Researcher: The target is a SnoaL-like protein from Actinomycetospora. Its site combines a helical stretch, neighbouring strands and loops, and the binder is a nanobody, numbered sequentially along its chain.

Target sequence: MRTPTETMTAYFEGWQRHDAESLRDVLADDVVFDGPMGHVEGVDDNVKSLHGLLSIVTDVTIRQVFADGPDVCTIYDLHTTETDAPMLTVNWAHVVEGRARTIRAIFDPRPLVG

Starting binder: QVQLQESGGGLVQPGGSLRLSCAASGFTFRNNGLSWVRQAPGEGREWVSGIFGPIGLKDYADSVKGRFTIARDNVKNTLYLLMDSLKSDDTAVYYCAKNGAFIFSRRLANIDSWGQGTQVTVSS

Folding the sequences together gives this model.
Amino acid sequence: MRTPTETMTAYFEGWQRHDAESLRDVLADDVVFDGPMGHVEGVDDNVKSLHGLLSIVTDVTIRQVFADGPDVCTIYDLHTTETDAPMLTVNWAHVVEGRARTIRAIFDPRPLVG
Amino acid sequence: QVQLQESGGGLVQPGGSLRLSCAASGFTFRNNGLSWVRQAPGEGREWVSGIFGPIGLKDYADSVKGRFTIARDNVKNTLYLLMDSLKSDDTAVYYCAKNGAFIFSRRLANIDSWGQGTQVTVSS
Repeated sequence: MRTPTETMTAYFEGWQRHDAESLRDVLADDVVFDGPMGHVEGVDDNVKSLHGLLSIVTDVTIRQVFADGPDVCTIYDLHTTETDAPMLTVNWAHVVEGRARTIRAIFDPRPLVG
Repeated sequence: QVQLQESGGGLVQPGGSLRLSCAASGFTFRNNGLSWVRQAPGEGREWVSGIFGPIGLKDYADSVKGRFTIARDNVKNTLYLLMDSLKSDDTAVYYCAKNGAFIFSRRLANIDSWGQGTQVTVSS
């Protein structure tokens, strides 16, 4: 069984590989995502949303990871084709049985949403 | 500001065809999810079809699969719905709707902007 930190390491490795389908194995079937651009329920919709987002991502650089039991907070720079500067982003995940059950993203969405 | 303007509605006989258009402005068109949602008389709103994100992932409600085709033109910032084999129960006001950037969802709660709608009437 993956630890919460191992789960989120696999999650960001999938981002770095641009492999949205592989994230299906690290997300709970009933995962809930919340962020500045919206709310997404369920693994199918989350993977489909990630296909779109990952198509503009050029790099993900991890700055720090904090973990407390099932909760993992990852601070990273997100590089995209749509932005000149990297976007400082926080991912707060709650992991249950080796899969992310909730994910909250925190960042300034204005460079991406116009 | 976000603007969505539908056109192309009208009266058509069963088995007929229509093409709806939605002119969009005020957001990065190709990065957003865009949907068609319809509301029949006396009914709630029903998600019909969507096209999502830069890769243009398409999805359809079961009630319209095989008959309706969603498309978009990222140069003209225009969303389309090509409706074939129309039935009387397709009669509704059809709304152009915007999801957030990079959000794939069929849920109406995830729509952040709505057009005013265009009437489609299918009757013999």

Modeller: The structures, and every verdict on whether binding rises, falls or holds, are computed rather than measured. At the start, the binder's CDR1 reaches target Glu82 and CDR2 lies against the helix around target Lys48 and His51. CDR3 spans that helix and the target segment from Met37 to Glu41. Each mutant is compared with the incumbent, the best design so far.

Researcher: Does combining I55A, A101F and R107Y tend to improve or spoil binding?

Modeller: It is predicted to spoil it, so the starting design stays. There, Ile55 in CDR2 rests on target His51, while in CDR3 Ala101 grazes target Met37 and Val113, and Arg107 lies against target Glu41. The mutant has no reliable pose. Phenylalanine may crowd the target loops, but the three effects cannot be separated.

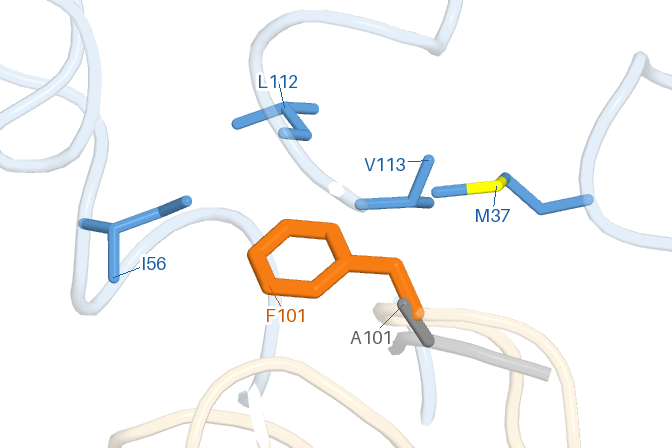
A101F beside target Met37, Ile56, Leu112 and Val113, with the old side chain gray, the new one orange and target residues blue. In every panel, a dashed line is a polar contact in that particular model; a bond that most other predictions lack is treated as absent in the text.

Researcher: Is L57I with A101P a gain or a loss?

Modeller: A predicted gain, and both mutations carry forward. In CDR2, Ile57 leans on target Lys48 as leucine did. Binder Pro101 sits against target Met37 and Val113, which alanine only brushed, and binder Arg107 adds contact with target His39. Proline plausibly supplies a compact nonpolar surface while restraining CDR3, though its contribution is not isolated.

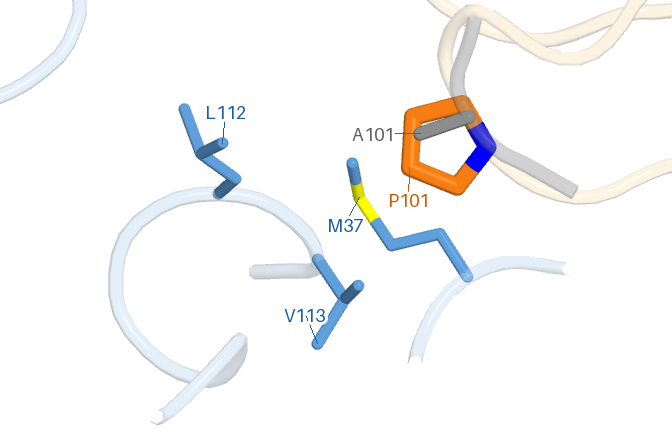
A101P with target Met37, Leu112 and Val113.

Researcher: Is F102G with R107N a neutral change?

Modeller: No, it is predicted to be severely detrimental. In the incumbent's CDR3, Phe102 covers a hydrophobic patch of target Met37, Leu53, Ile56 and Leu112, while Arg107 touches target His39 and forms a salt bridge with Glu41. The mutant cannot be placed with confidence. Glycine leaves no side chain to cover that patch, a likely cost.

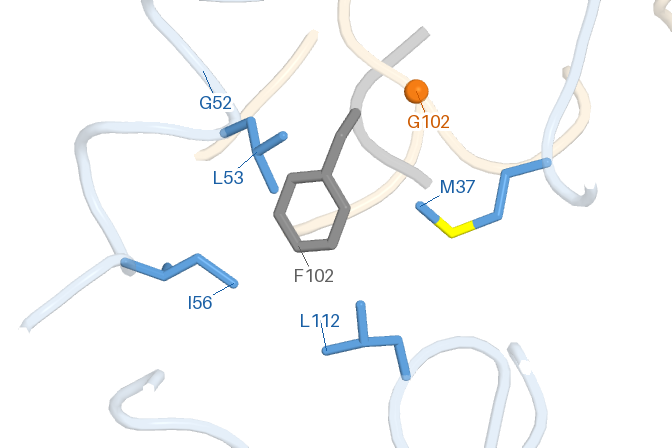
F102G laid onto the incumbent's pose, with target Met37, Leu53, Ile56 and Leu112.

Researcher: Suppose P101L and R107Y are introduced. What happens to binding?

Modeller: It is expected to weaken greatly, and no dependable pose emerges. The binder gives up the proline fitted against target Met37 and Val113, along with the positive charge paired with target Glu41. Leucine is still nonpolar, so size or backbone shape may matter at 101, but the tyrosine could also be responsible.

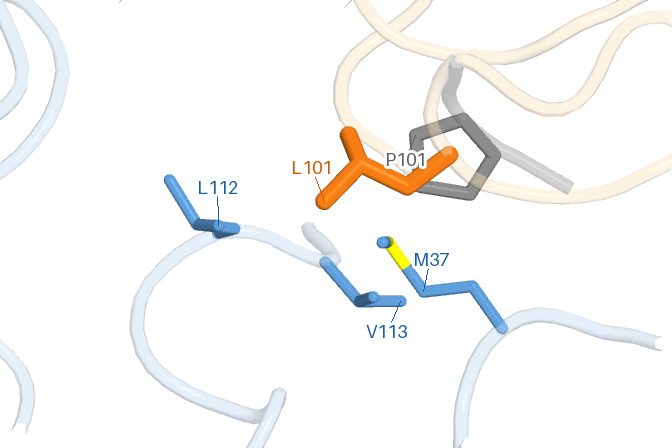
P101L near target Met37, Leu112 and Val113.

Researcher: Is N31L with R107K an improvement or a regression?

Modeller: A predicted regression. In CDR1, Asn31 hydrogen bonds to target Glu82, whereas leucine cannot and merely skims target Leu112. Binder Lys107 keeps the salt bridge to target Glu41 but loses His39. Binder Phe102 also leaves target Leu112 and gains a backbone hydrogen bond to Ser49. Keeping the charge at 107 is apparently not enough for this pair.

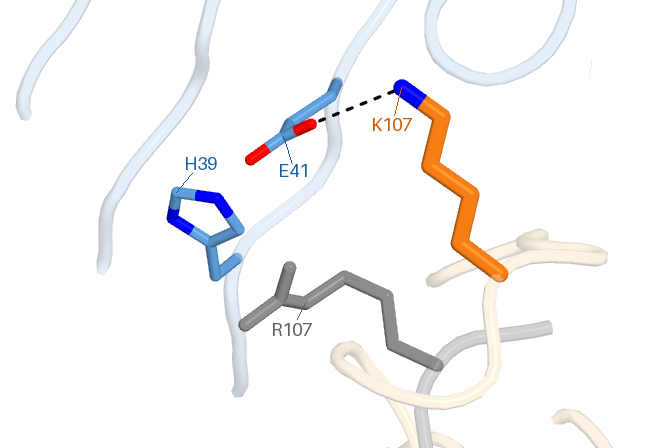
R107K with target His39 and Glu41.

Researcher: Do R30N and I103L together improve binding or spoil it?

Modeller: They spoil it badly in the prediction, leaving no trustworthy pose. The incumbent's Arg30, in CDR1, forms a salt bridge with target Glu82, and its Ile103, in CDR3, lies over target Met37, Gly38 and Val40. Asparagine removes the charge and leucine moves the side chain's branch point; either might undo the fit.

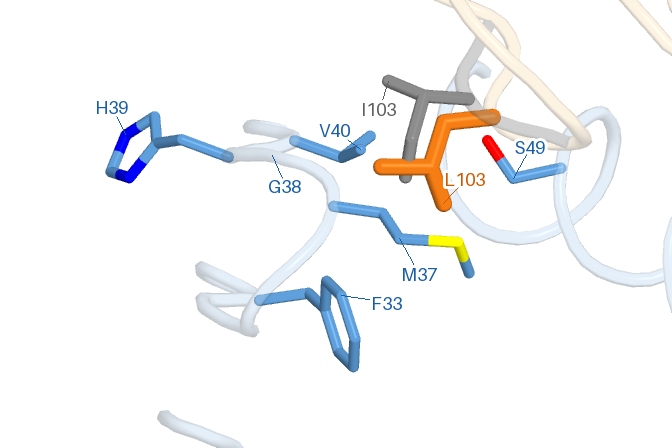
I103L among target Phe33, Met37, Gly38 and Val40.

Researcher: Would you call R30Y with P54A a gain or a loss?

Modeller: A large computed loss. Tyrosine cannot replace binder Arg30's ion pair with target Glu82. In CDR2, Pro54 rests on the helix at target Gly52, and alanine may loosen that loop. With the mutant's placement uncertain, both explanations remain inferences.

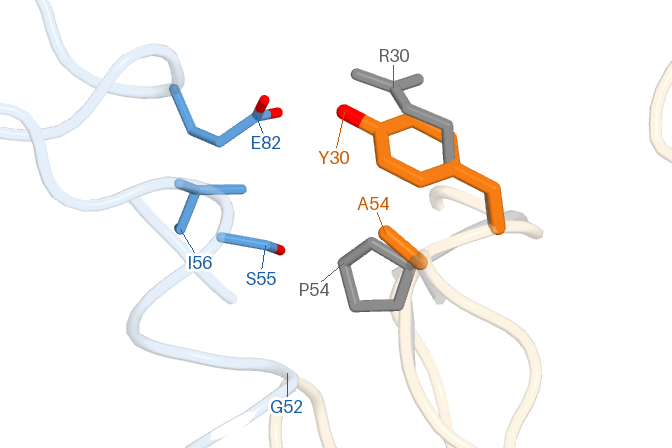
P54A and R30Y laid onto the incumbent's pose, with target Gly52, Ser55, Ile56 and Glu82.

Researcher: Is F52L alone neutral for binding?

Modeller: No, it is modelled as strongly detrimental, with no convincing pose. Binder Phe52, in CDR2, has no steady contact with the target, so the contacts do not explain this result.

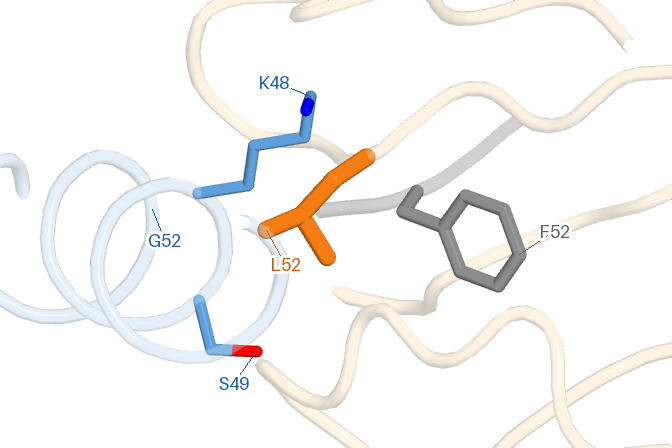
F52L near target Lys48, Ser49 and Gly52.

Researcher: What happens if the binder takes P54D and F104Y?

Modeller: Predicted binding falls sharply, and the pose is unresolved. The incumbent's Phe104, in CDR3, nestles against target Asp45, Lys48 and Ser49, with a backbone hydrogen bond to Ser49. An added hydroxyl may be hard to accommodate there, while aspartate puts a charge where binder Pro54 meets target Gly52.

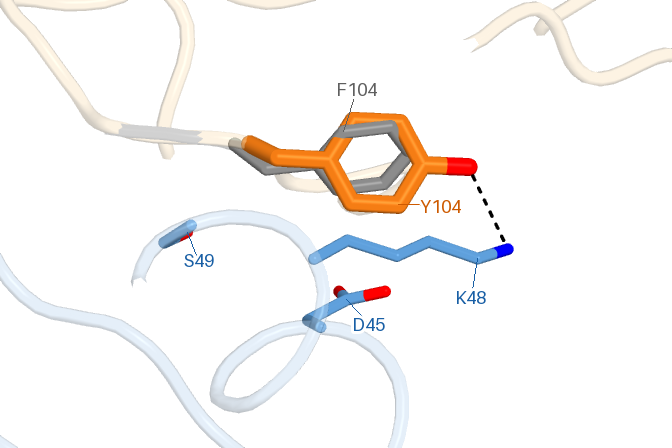
F104Y with target Asp45, Lys48 and Ser49.

Researcher: Against the incumbent, is F104I with N110P an improvement or a regression?

Modeller: A major predicted regression, without a reliable pose. Isoleucine replaces the flat ring against the target helix with a shorter, branched group. Further along CDR3, Asn110 hydrogen bonds to the backbone of target His39; proline lacks its amide side chain and may also bend the loop.

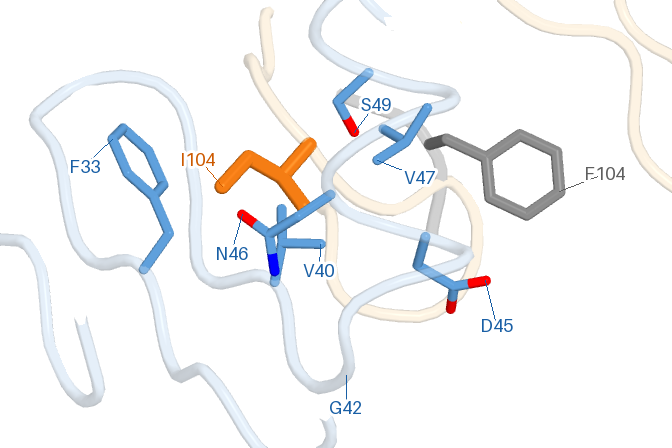
F104I laid onto the incumbent's pose, with target Phe33, Val40, Asp45 and Ser49.

Researcher: Does F104M with S105K tend to help or spoil binding?

Modeller: It is computed to spoil it severely, and the mutant has no settled placement. Methionine is nonpolar but more flexible than the ring lying against target Asp45 and Lys48. Binder Ser105 only brushes target His39, so lysine brings length and charge to a spot that may not accommodate them.

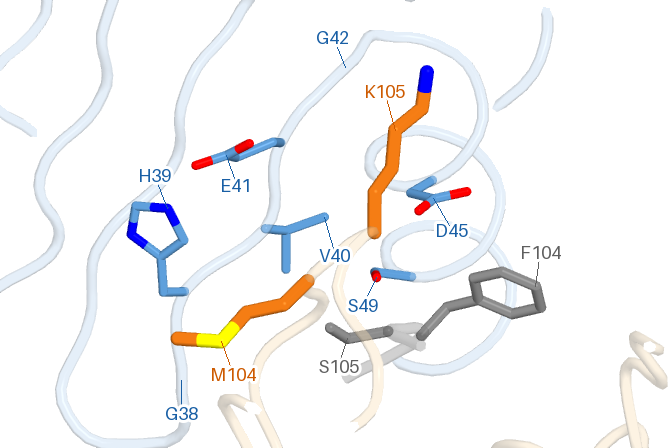
F104M and S105K laid onto the incumbent's pose, with target His39, Glu41, Asp45 and Ser49.

Researcher: Is I55D with R107Y a gain or a loss?

Modeller: A predicted loss. Binder Asp55 still touches target His51, but offers a carboxylate in place of isoleucine's nonpolar surface. Binder Tyr107 keeps contact with target His39 and loses the salt bridge to Glu41. The cost could come from partly burying the aspartate, from the tyrosine, or from both.

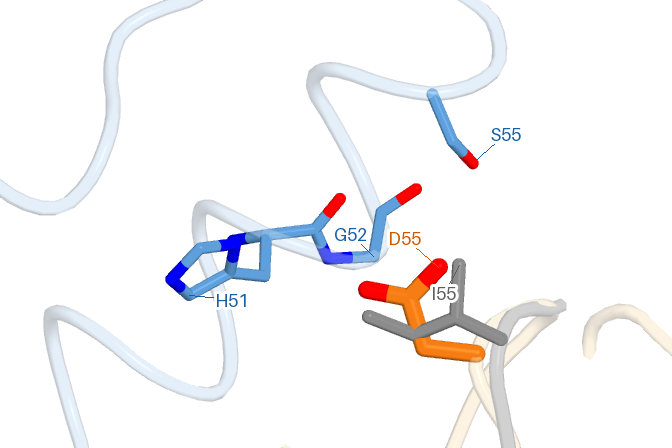
I55D beside target His51, Gly52 and Ser55.

Researcher: Is the combination of R30I, F104L and R107N neutral?

Modeller: No, it is predicted to be highly detrimental, with no credible pose. It removes the binder's charges facing target Glu82 and Glu41, as well as the ring against the helix. Every replacement of binder Phe104 so far fares poorly, which suggests the ring matters, although each comes with other mutations.

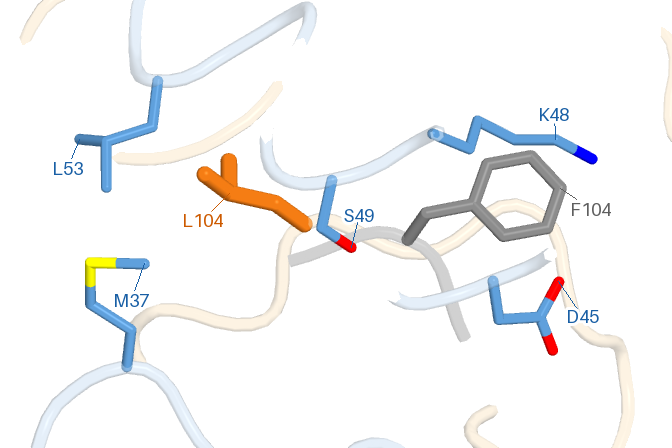
F104L with target Met37, Asp45, Lys48, Ser49 and Leu53.

Researcher: Suppose N31F and F52L go in together. What happens?

Modeller: Binding is expected to improve, and this mutant becomes the incumbent. Binder Phe31 lies against target Glu82 in place of a hydrogen bond, and binder Leu52 reaches target Ser49. Elsewhere in CDR2, Ile57 gains target His51 and Asp59 forms a salt bridge with target Lys48. Binder Phe104 and Arg107 lose their packing against target Ser49 and His39, respectively. Since F52L alone fares so poorly, its effect seems to depend on Phe31, perhaps through a reseating of CDR2 on the helix.

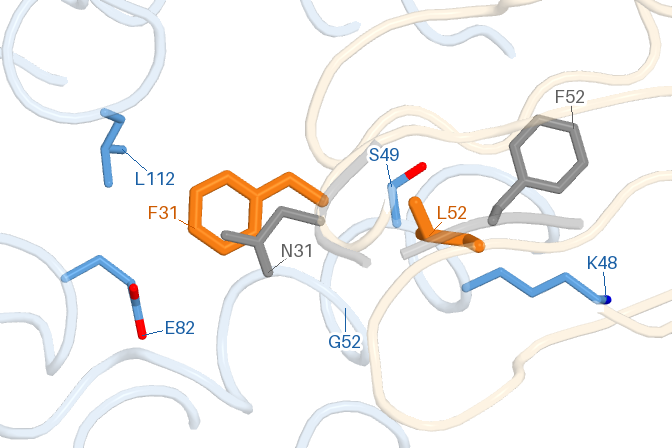
N31F and F52L with target Lys48, Ser49, Gly52, Glu82 and Leu112.

Researcher: Is I55A with R106I an improvement or a regression?

Modeller: A steep predicted regression, and the pose becomes uncertain. Alanine trims the binder side chain resting on target His51. In CDR3, Arg106 makes a backbone hydrogen bond to target Asp45. Isoleucine could in principle keep that bond, but may alter the loop's shape and removes a positive charge near the acid.

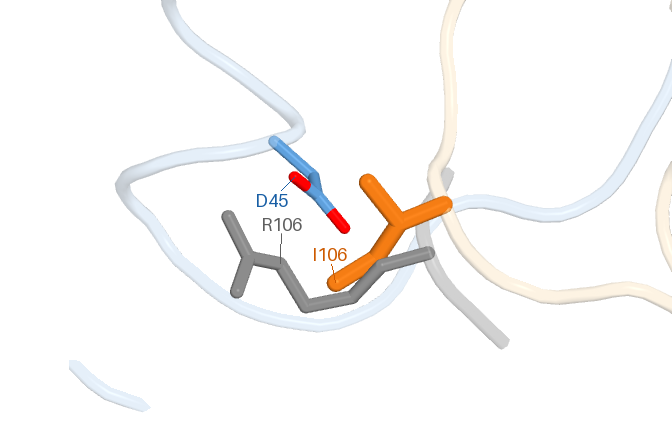
R106I beside target Asp45.

Researcher: Does R107N by itself improve or spoil binding?

Modeller: It improves predicted binding and is kept. Binder Arg107's packing and salt bridge with target Glu41 give way to a hydrogen bond from Asn107. A shorter polar group may meet the glutamate with less cost in side-chain freedom. The earlier losses involving R107N may therefore reflect its companion mutations or the different background.

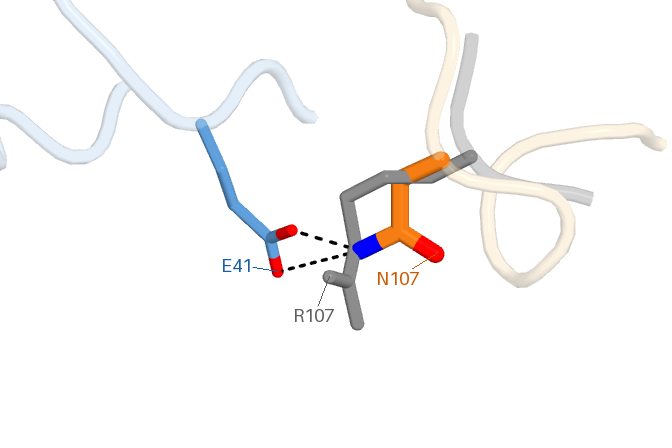
R107N beside target Glu41.

Researcher: Are R30T, F31Y and F102W together a gain or a loss?

Modeller: A heavy predicted loss. Binder Thr30 has no steady contact and Tyr31 shifts to target Val113, so neither holds target Glu82. Binder Trp102 keeps target Met37 and touches Leu112, but loses the helix residues Gly52, Leu53 and Ile56. The larger ring may fit poorly, though the CDR1 changes could matter as much.

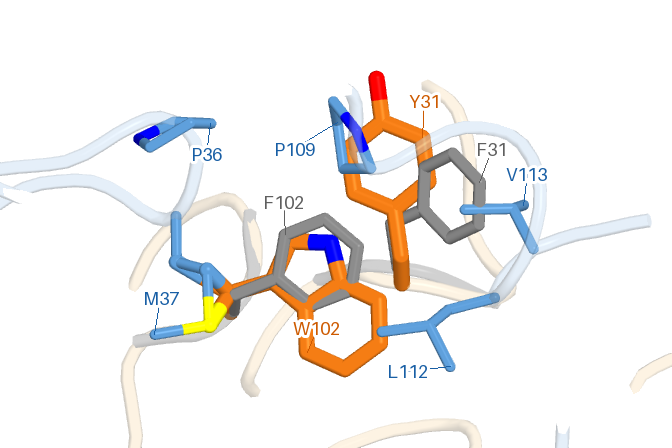
F102W and F31Y, with the old binder laid onto the new pose, near target Pro36, Met37, Leu112 and Val113.

Researcher: Is K58T with D112Q neutral?

Modeller: No, it is predicted to be beneficial, and both carry forward. In CDR2, Thr58 only grazes target Lys48, as lysine did, but may relieve repulsion between like charges. In CDR3, Gln112 hydrogen bonds to the backbone of target Met37, where aspartate had no steady contact. Target Glu41 also gains packing from binder Asn107 and a hydrogen bond from binder Asn110.

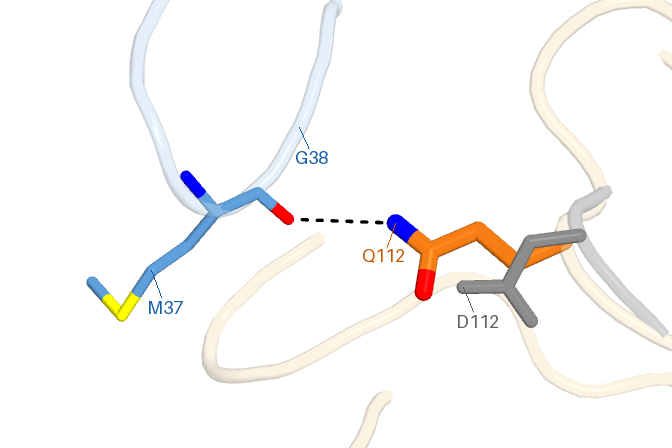
D112Q with target Met37 and Gly38.

Researcher: Suppose G56D, N99L and A109R are introduced. What happens to binding?

Modeller: It is expected to improve, making this the incumbent. None of the original residues steadily touches the target, and neither do Asp56 in CDR2 or Leu99 in CDR3. Binder Arg109, however, forms a salt bridge with target Glu41. That is the visible candidate for the gain, but the other mutations could help by shaping their loops.

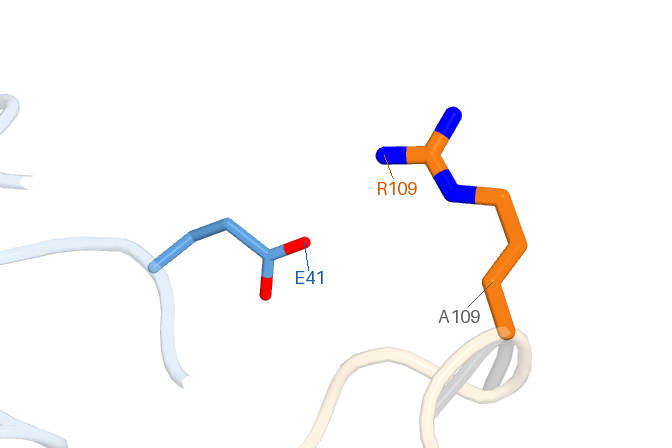
A109R beside target Glu41.

Researcher: Which design is best overall?

Modeller: That mutant, which carries N31F, F52L, G56D, L57I, K58T, N99L, A101P, R107N, A109R and D112Q. It is predicted to bind far better than the start, and its modelled interface is confident.

Final binder: QVQLQESGGGLVQPGGSLRLSCAASGFTFRFNGLSWVRQAPGEGREWVSGILGPIDITDYADSVKGRFTIARDNVKNTLYLLMDSLKSDDTAVYYCAKLGPFIFSRNLRNIQSWGQGTQVTVSS

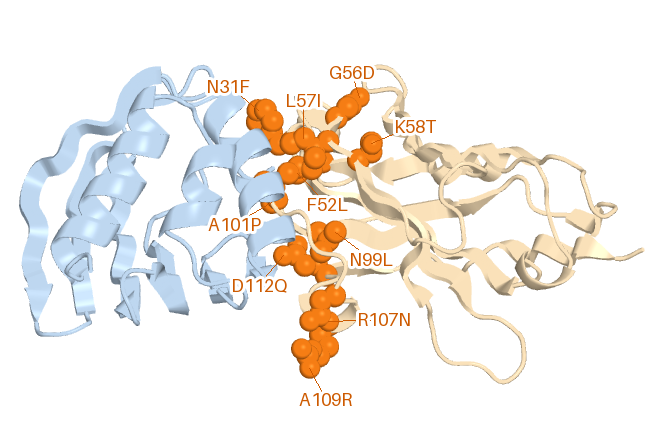
The whole final complex, with the target pale blue, the binder pale orange and side chains that differ from the start as orange spheres.

Researcher: What does this target want from a binder?

Modeller: The predictions favor a closely fitted nonpolar core in CDR3. Binder Pro101 meets target Met37 and Val113, Phe102 covers target Met37, Leu53 and Ile56, Ile103 lies over target Gly38 and Val40, and Phe104 rests on the helix. In CDR2, they favor aliphatic Leu52, Ile55 and Ile57 along that helix, with Leu52 favored only alongside binder Phe31.

Around this core, they favor complementary charges: binder Arg30 for target Glu82, Asp59 for target Lys48, Arg106 for target Asp45 and Arg109 for target Glu41. The binder's amides Asn107, Asn110 and Gln112 add hydrogen bonds to target Glu41 and the backbone at His39 and Met37.

They disfavor mutants that replace binder Phe102, Ile103, Phe104 or Pro54, put a bulky residue at 101, shrink or charge Ile55, or remove Arg30 or Arg106. Those warnings come from combined mutations, so each is less certain for its position alone.